Engineer: What is the target?

Analyst: A PadR family transcriptional regulator from Alphaproteobacteria, or possibly one domain of it.

Engineer: Here is the target sequence: MARAPNTSPQAIKLFSAMVSGANQWRHGYDLMQASGLKSGTLYPLLIRLTESDLLESQWSETEGGRPRARQVYRLTKNGISFASSLLAEECVRDLFKPVASP

And the starting design, a 64-residue minibinder: SPGGSSDEDIREIIQTLNIIKALRKYLKRLIKEGDIKMARIVAKNLREYIKHYKALKAALAAAS

In silico complex, binder last:
Amino acid sequence: MARAPNTSPQAIKLFSAMVSGANQWRHGYDLMQASGLKSGTLYPLLIRLTESDLLESQWSETEGGRPRARQVYRLTKNGISFASSLLAEECVRDLFKPVASP
Amino acid sequence: SPGGSSDEDIREIIQTLNIIKALRKYLKRLIKEGDIKMARIVAKNLREYIKHYKALKAALAAAS
Repeated sequence: MARAPNTSPQAIKLFSAMVSGANQWRHGYDLMQASGLKSGTLYPLLIRLTESDLLESQWSETEGGRPRARQVYRLTKNGISFASSLLAEECVRDLFKPVASP
Repeated sequence: SPGGSSDEDIREIIQTLNIIKALRKYLKRLIKEGDIKMARIVAKNLREYIKHYKALKAALAAAS
């Protein structure tokens, strides 16, 4: 259930980055690059979407014998459904935008 | 500079610090808005990032 704005331009960018490969856990750093969102925007959004049950998160394991802990994220089943519908609706809206600009 | 494990570790430190800054700013806004439930969630996340930041810094200091 959506309890926060889940249709913002920022959310659309994030969902676009996550839909192709939706079953894969992705680090927040990778999502920053794939979505073009900066950490100041991305991480509050990740928390809000997780609380809306559109994403799930967990801390990743230590790698290379060095203490490292990064959160990883993926779409929930609800998140895949929501994102697919939103992106399809956004694609249709884009087709009707003006093609000539001032 | 790109490449090397030292550059990647420094990048992770900076990125984690930026996350902490972002979550502190968001937490202040949530408290001001009276969104106590989300504020509690963000505060828990923030504590975990600070813990991991300190551990990562300590590991890098020991490796130098």

Where does it sit?

Analyst: Its two helices lie across a site that includes the target's helical Y29, Y43, P44, I47, R48 and E51, strand residues W59, A69, R70, Q71 and Y73, and loop residues R66 and R68. Every structure and change in binding here is a computer prediction, with no lab measurement behind it.

Engineer: What does A22S/A55Q do?

Analyst: It is expected to hurt badly. In helix 1, binder A22 grazes target S39 and G40, and serine adds a hydrogen bond to the G40 backbone. In helix 2, position 55 gives up a light touch on target P67. The binder also loses D9's salt bridge to R66 and A59's contact with P67, so the weakened hold on that loop may outweigh the new bond.

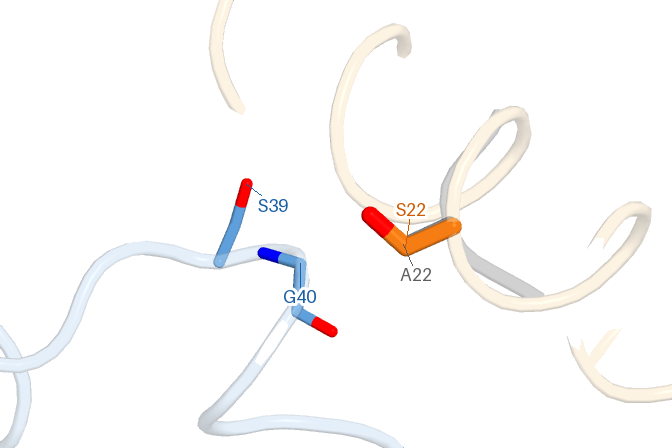
A22S beside target S39 and G40, with the old side chain gray, the new one orange and target residues blue. In every panel, a dashed line is a polar contact in that particular model; a bond that most other predictions lack is treated as absent in the text.

Engineer: And E12H/I19M?

Analyst: This mutant is expected to hurt severely. In helix 1, binder E12 forms salt bridges with target R68 and R70, while I19 rests on Y43. Losing the negative charge is a plausible cause, but the mutant has no reliably predicted placement, so its contacts cannot be read.

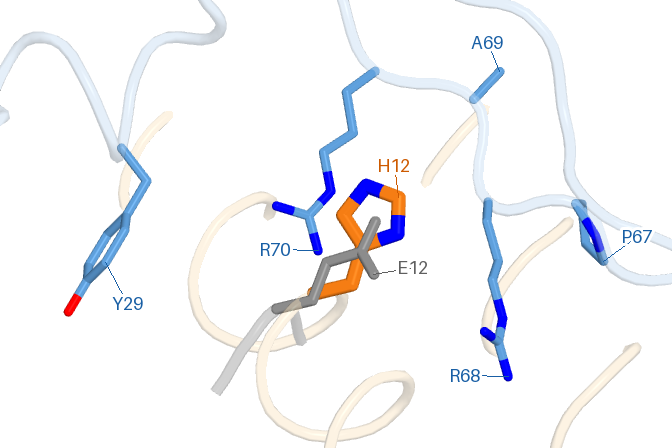
E12H with target Y29, R68 and R70.

Engineer: How about E12A/Q15L?

Analyst: The pair is expected to hurt. Alanine at binder position 12 cannot pair with the arginines and keeps no stable contact. Q15, a turn along, lies against target Y29, whereas leucine only skims Y29, M32, S39 and Y43. Helix 2 contacts also reshuffle, leaving the blame hard to divide.

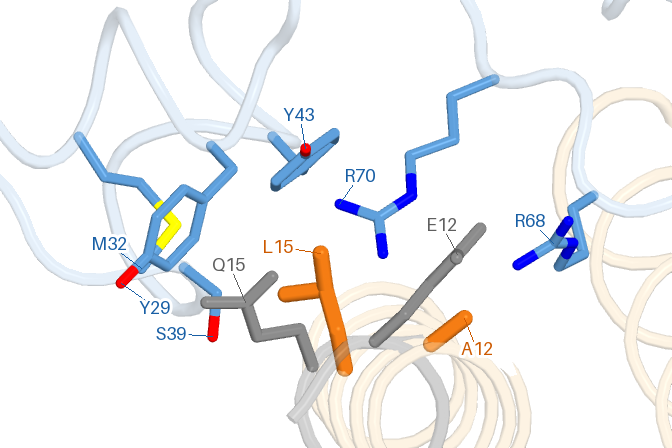
Q15L and E12A with target Y29, Y43, R68 and R70.

Engineer: What about E12H/Q15A?

Analyst: It is expected to hurt. Binder H12 lies against target R68 and R70 and hydrogen bonds to R70, while A15 loses Y29. Binder E8 picks up a salt bridge to R70, but these substitutes apparently fall short of the original glutamate and glutamine.

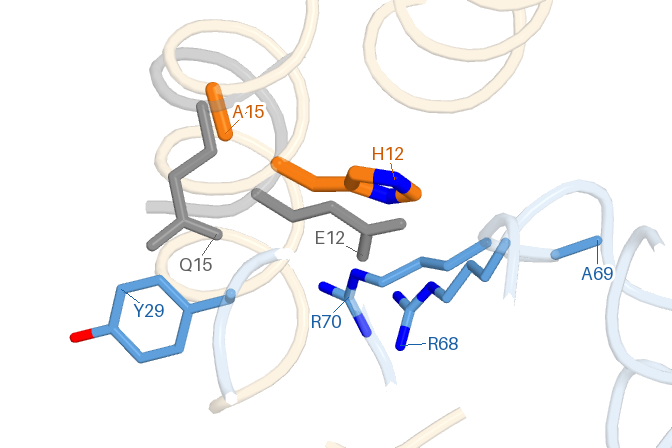
E12H and Q15A with target Y29, R68 and R70.

Engineer: Where does Q15Y/I19L land?

Analyst: It is expected to hurt a great deal. Binder Y15 keeps contact with target Y29, adds Y43, and hydrogen bonds to the Y29 backbone and to Y43. L19 meets Y43 as isoleucine does. The contacts do not explain the loss.

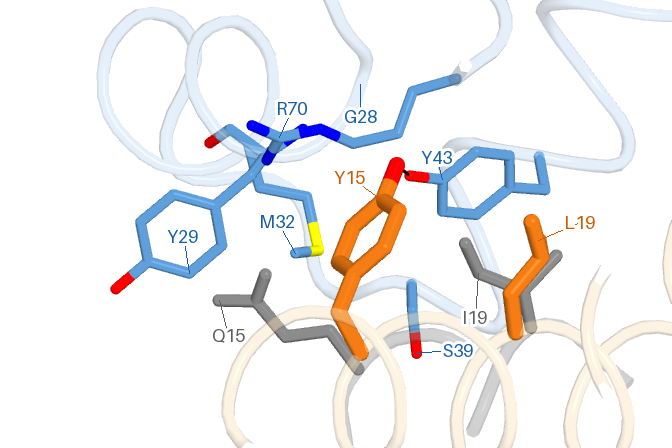
Q15Y and I19L with target Y29 and Y43.

Engineer: What happens with E48V/Y49N?

Analyst: Little change is expected. In helix 2, valine at binder position 48 leans on target W59 as glutamate does. Y49 sits against W59 and Q71 and hydrogen bonds to Q71 and Y73, whereas asparagine merely brushes Q71. That suggests the tyrosine's bonds are dispensable, at least alongside V48.

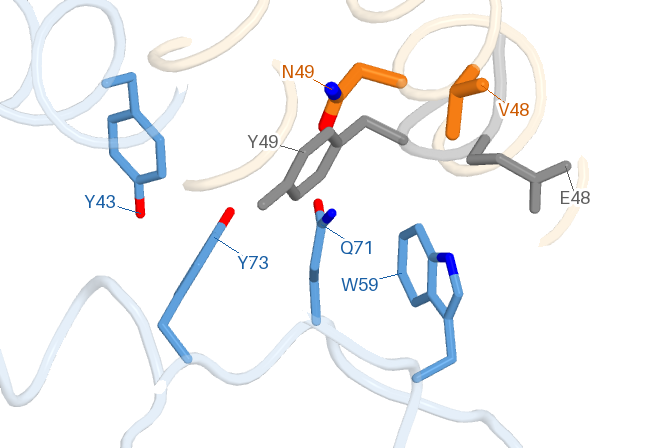
Y49N and E48V with target W59, Q71 and Y73.

Engineer: And E8L/A59V?

Analyst: These mutations are expected to hurt. Binder E8 lightly touches target R70, and leucine does little more near R68 and R70, where an acid seems the more natural partner. Near the end of helix 2, position 59 trades packing against P67 for a glancing contact with R66. Binder Y49 also stops packing against Q71.

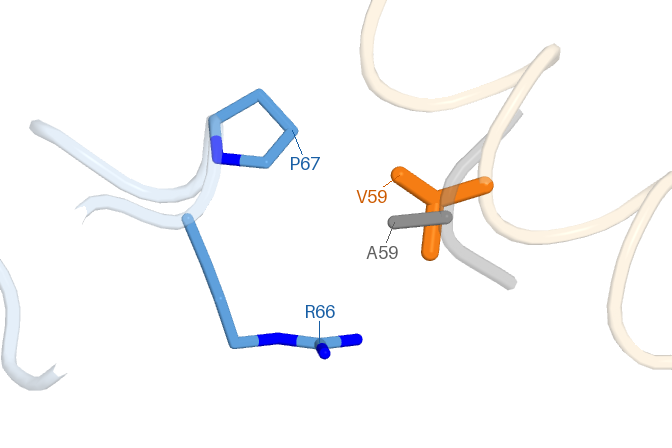
A59V with target R66 and P67.

Engineer: What does Q15H/N45K do?

Analyst: It is expected to help. Binder H15 keeps target Y29 and adds both packing and a hydrogen bond with Y43, which suits a small ring with polar nitrogens. In helix 2, K45 lies against I47 as asparagine does, while E48 loses W59 and Y49 loses its bond to Q71. Histidine makes the visible gain, but tyrosine makes similar contacts in a mutant that fares poorly, so lysine may deserve credit too. Both mutations carry forward in what is now the current lead.

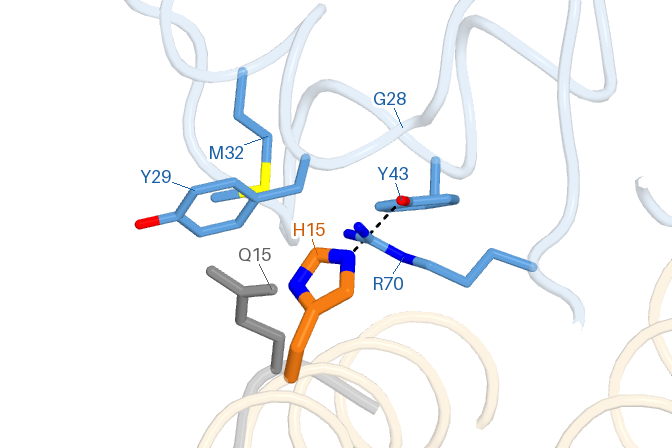
Q15H with target Y29 and Y43.

Engineer: How does D9E/I41E compare with the current lead?

Analyst: It is expected to hurt sharply. In helix 1, binder D9 has a salt bridge to target R68, but the longer glutamate rests on P67 instead. In helix 2, I41 lies against target E51, and glutamate there brings negative charges together. The lost attraction and the added repulsion could both contribute.

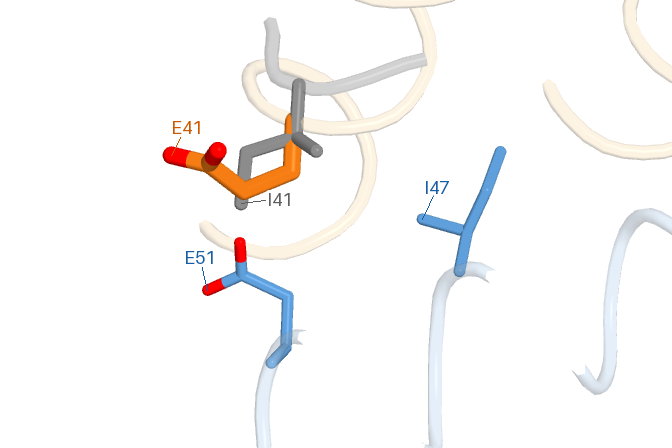
I41E with target I47 and E51.

Engineer: And E12D/A59V?

Analyst: It is expected to leave binding about the same. Binder D12 loses glutamate's packing against target R70 but keeps the salt bridge, suggesting that charge matters more than length. A59 has no stable contact in the current lead, and valine only grazes P67.

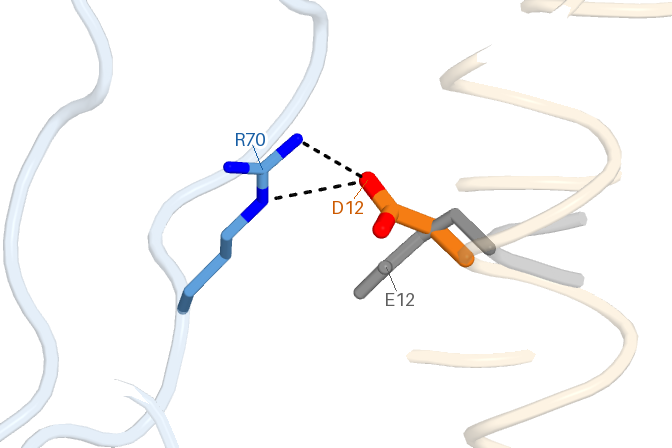
E12D with target R70.

Engineer: What about E12K/A22L?

Analyst: This pair is expected to hurt heavily. The mutant's placement is too uncertain to give contacts. By inference, lysine at binder position 12 would repel target R70, and leucine might crowd S39 and G40, where alanine needs little room.

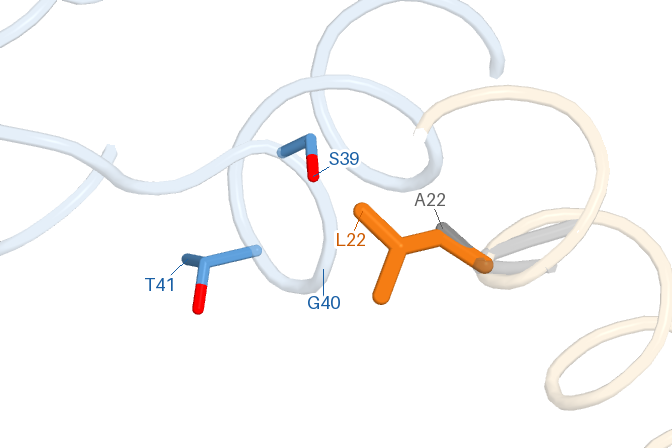
A22L with target S39, G40 and T41, the mutant overlaid on the earlier design's pose.

Engineer: How does V42I/A59Q fare?

Analyst: It is expected to hurt. Binder position 42, in helix 2, packs against target I47 with either side chain, and Q59 gains a hydrogen bond to R68. Isoleucine's extra bulk might fit less well, but the contacts show no clear cause.

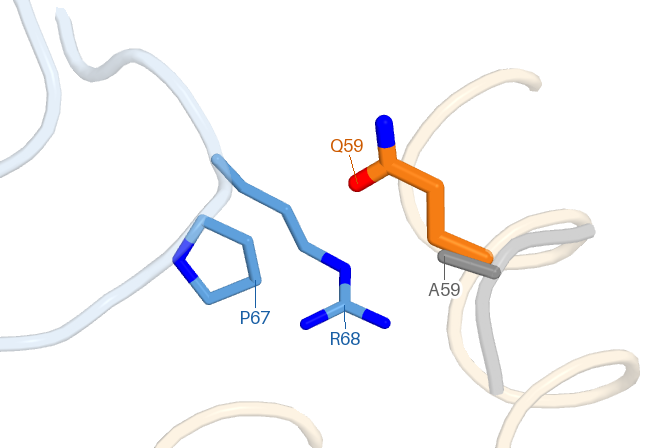
A59Q with target P67 and R68.

Engineer: And M38S/A59E?

Analyst: The mutant is expected to hurt. Binder M38, early in helix 2, lies against target E51, while the short serine hardly reaches E51 or R3. E59 skims R68 without forming a salt bridge, so it probably offers little in return for the lost packing.

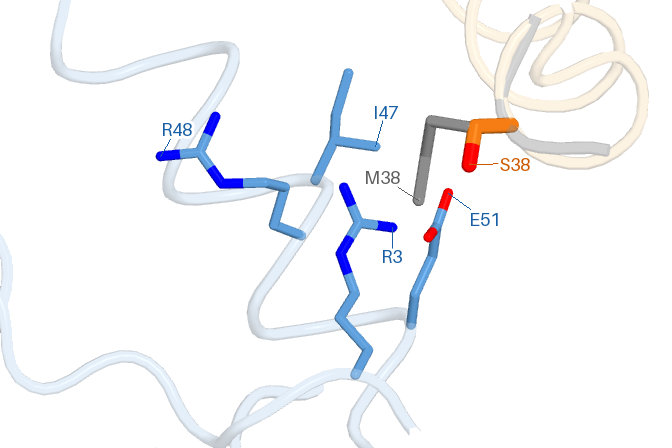
M38S with target R3, I47, R48 and E51.

Engineer: What does M38Q/A59V give?

Analyst: It is expected to hurt. Binder Q38 rests on target R48 instead of E51, and V59 gains contact with R68. Since A59V also appears in a neutral mutant, suspicion falls on losing the nonpolar methionine, though that mutation is never seen alone.

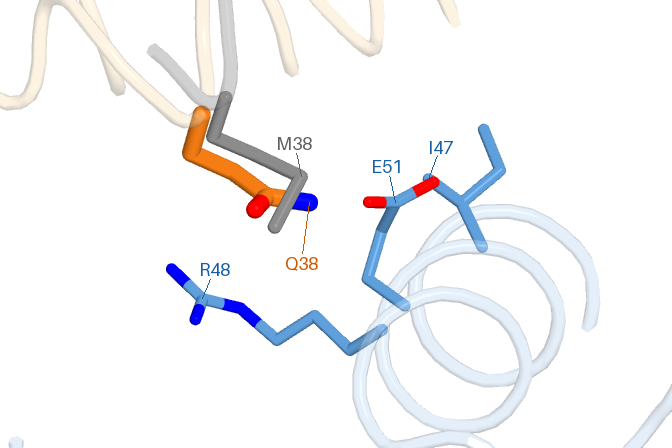
M38Q with target I47, R48 and E51.

Engineer: How about L23F/Y26M?

Analyst: No real difference is expected. In helix 1, binder F23 covers target Y43 and I47 as leucine does. M26 loses tyrosine's hydrogen bond to R48 but keeps the packing against P44 and R48 and adds I47, which binder I41 now reaches too. This patch seems to accept more than one arrangement of large hydrophobic side chains.

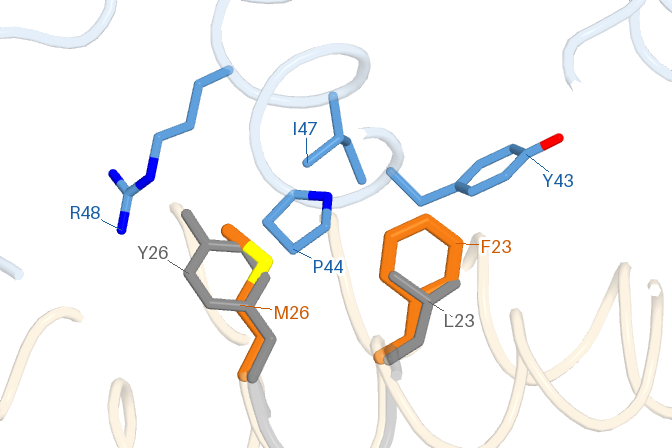
Y26M and L23F with target Y43, P44, I47 and R48.

Engineer: And Y49F/H52N?

Analyst: The pair is expected to help. Binder F49 keeps its ring against target W59 and Q71, giving up the hydrogen bond to Y73. A turn along, N52 preserves histidine's contact with W59 and its hydrogen bond to the A69 backbone. Binder E48 regains W59. Slightly smaller side chains may settle better around the tryptophan, though neither mutation can be credited alone. This mutant becomes the current lead.

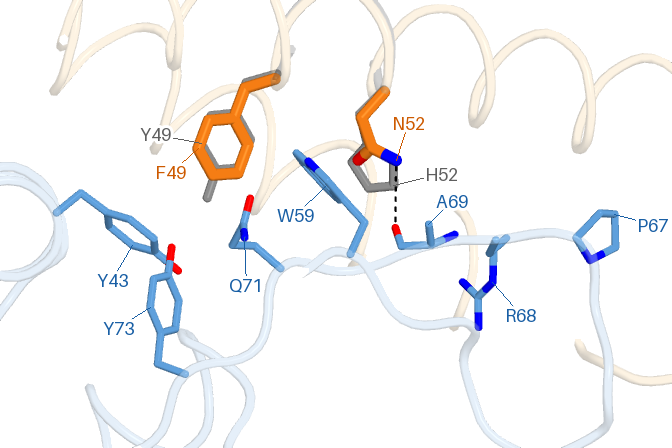
Y49F and H52N with target W59, A69, Q71 and Y73.

Engineer: Which design is best overall?

Analyst: The one carrying Q15H/N45K/Y49F/H52N. It is predicted to bind better than the start, and its interface is modelled with confidence.

Its sequence is: SPGGSSDEDIREIIHTLNIIKALRKYLKRLIKEGDIKMARIVAKKLREFIKNYKALKAALAAAS

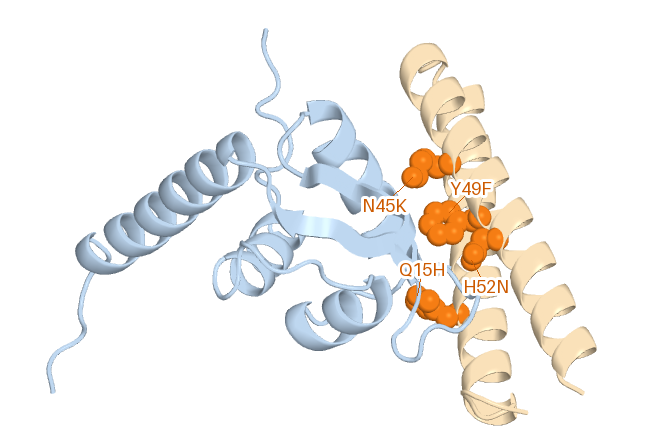
The whole final complex, with the target pale blue, the binder pale orange and side chains that differ from the start as orange spheres.

Engineer: So what does this target want from a binder?

Analyst: The predictions favor acids facing its arginines. In the final design, binder E8 pairs with target R68, D9 with R66, and E12 with R70. Aspartate also appears to serve at position 12, while every mutant without an acid there is expected to hurt.

In the middle, they favor binder H15 against target Y29 and Y43, then hydrophobic cover of Y43, P44 and I47 from I19, L23, Y26 and V42, with K45 alongside. Positions 23 and 26 appear to allow other large nonpolar residues. Binder M38 and I41 lie against target E51, and around target W59 the favored set is E48, F49 and N52, whose amide bonds to the A69 backbone.

They argue against a positive charge at binder position 12, an acid at 41, polar replacements for M38, and replacing A22 or I19, although each warning rests on paired mutations. An extra hydrogen bond is not reason enough to keep a mutation, since several mutants gain one and are still expected to hurt.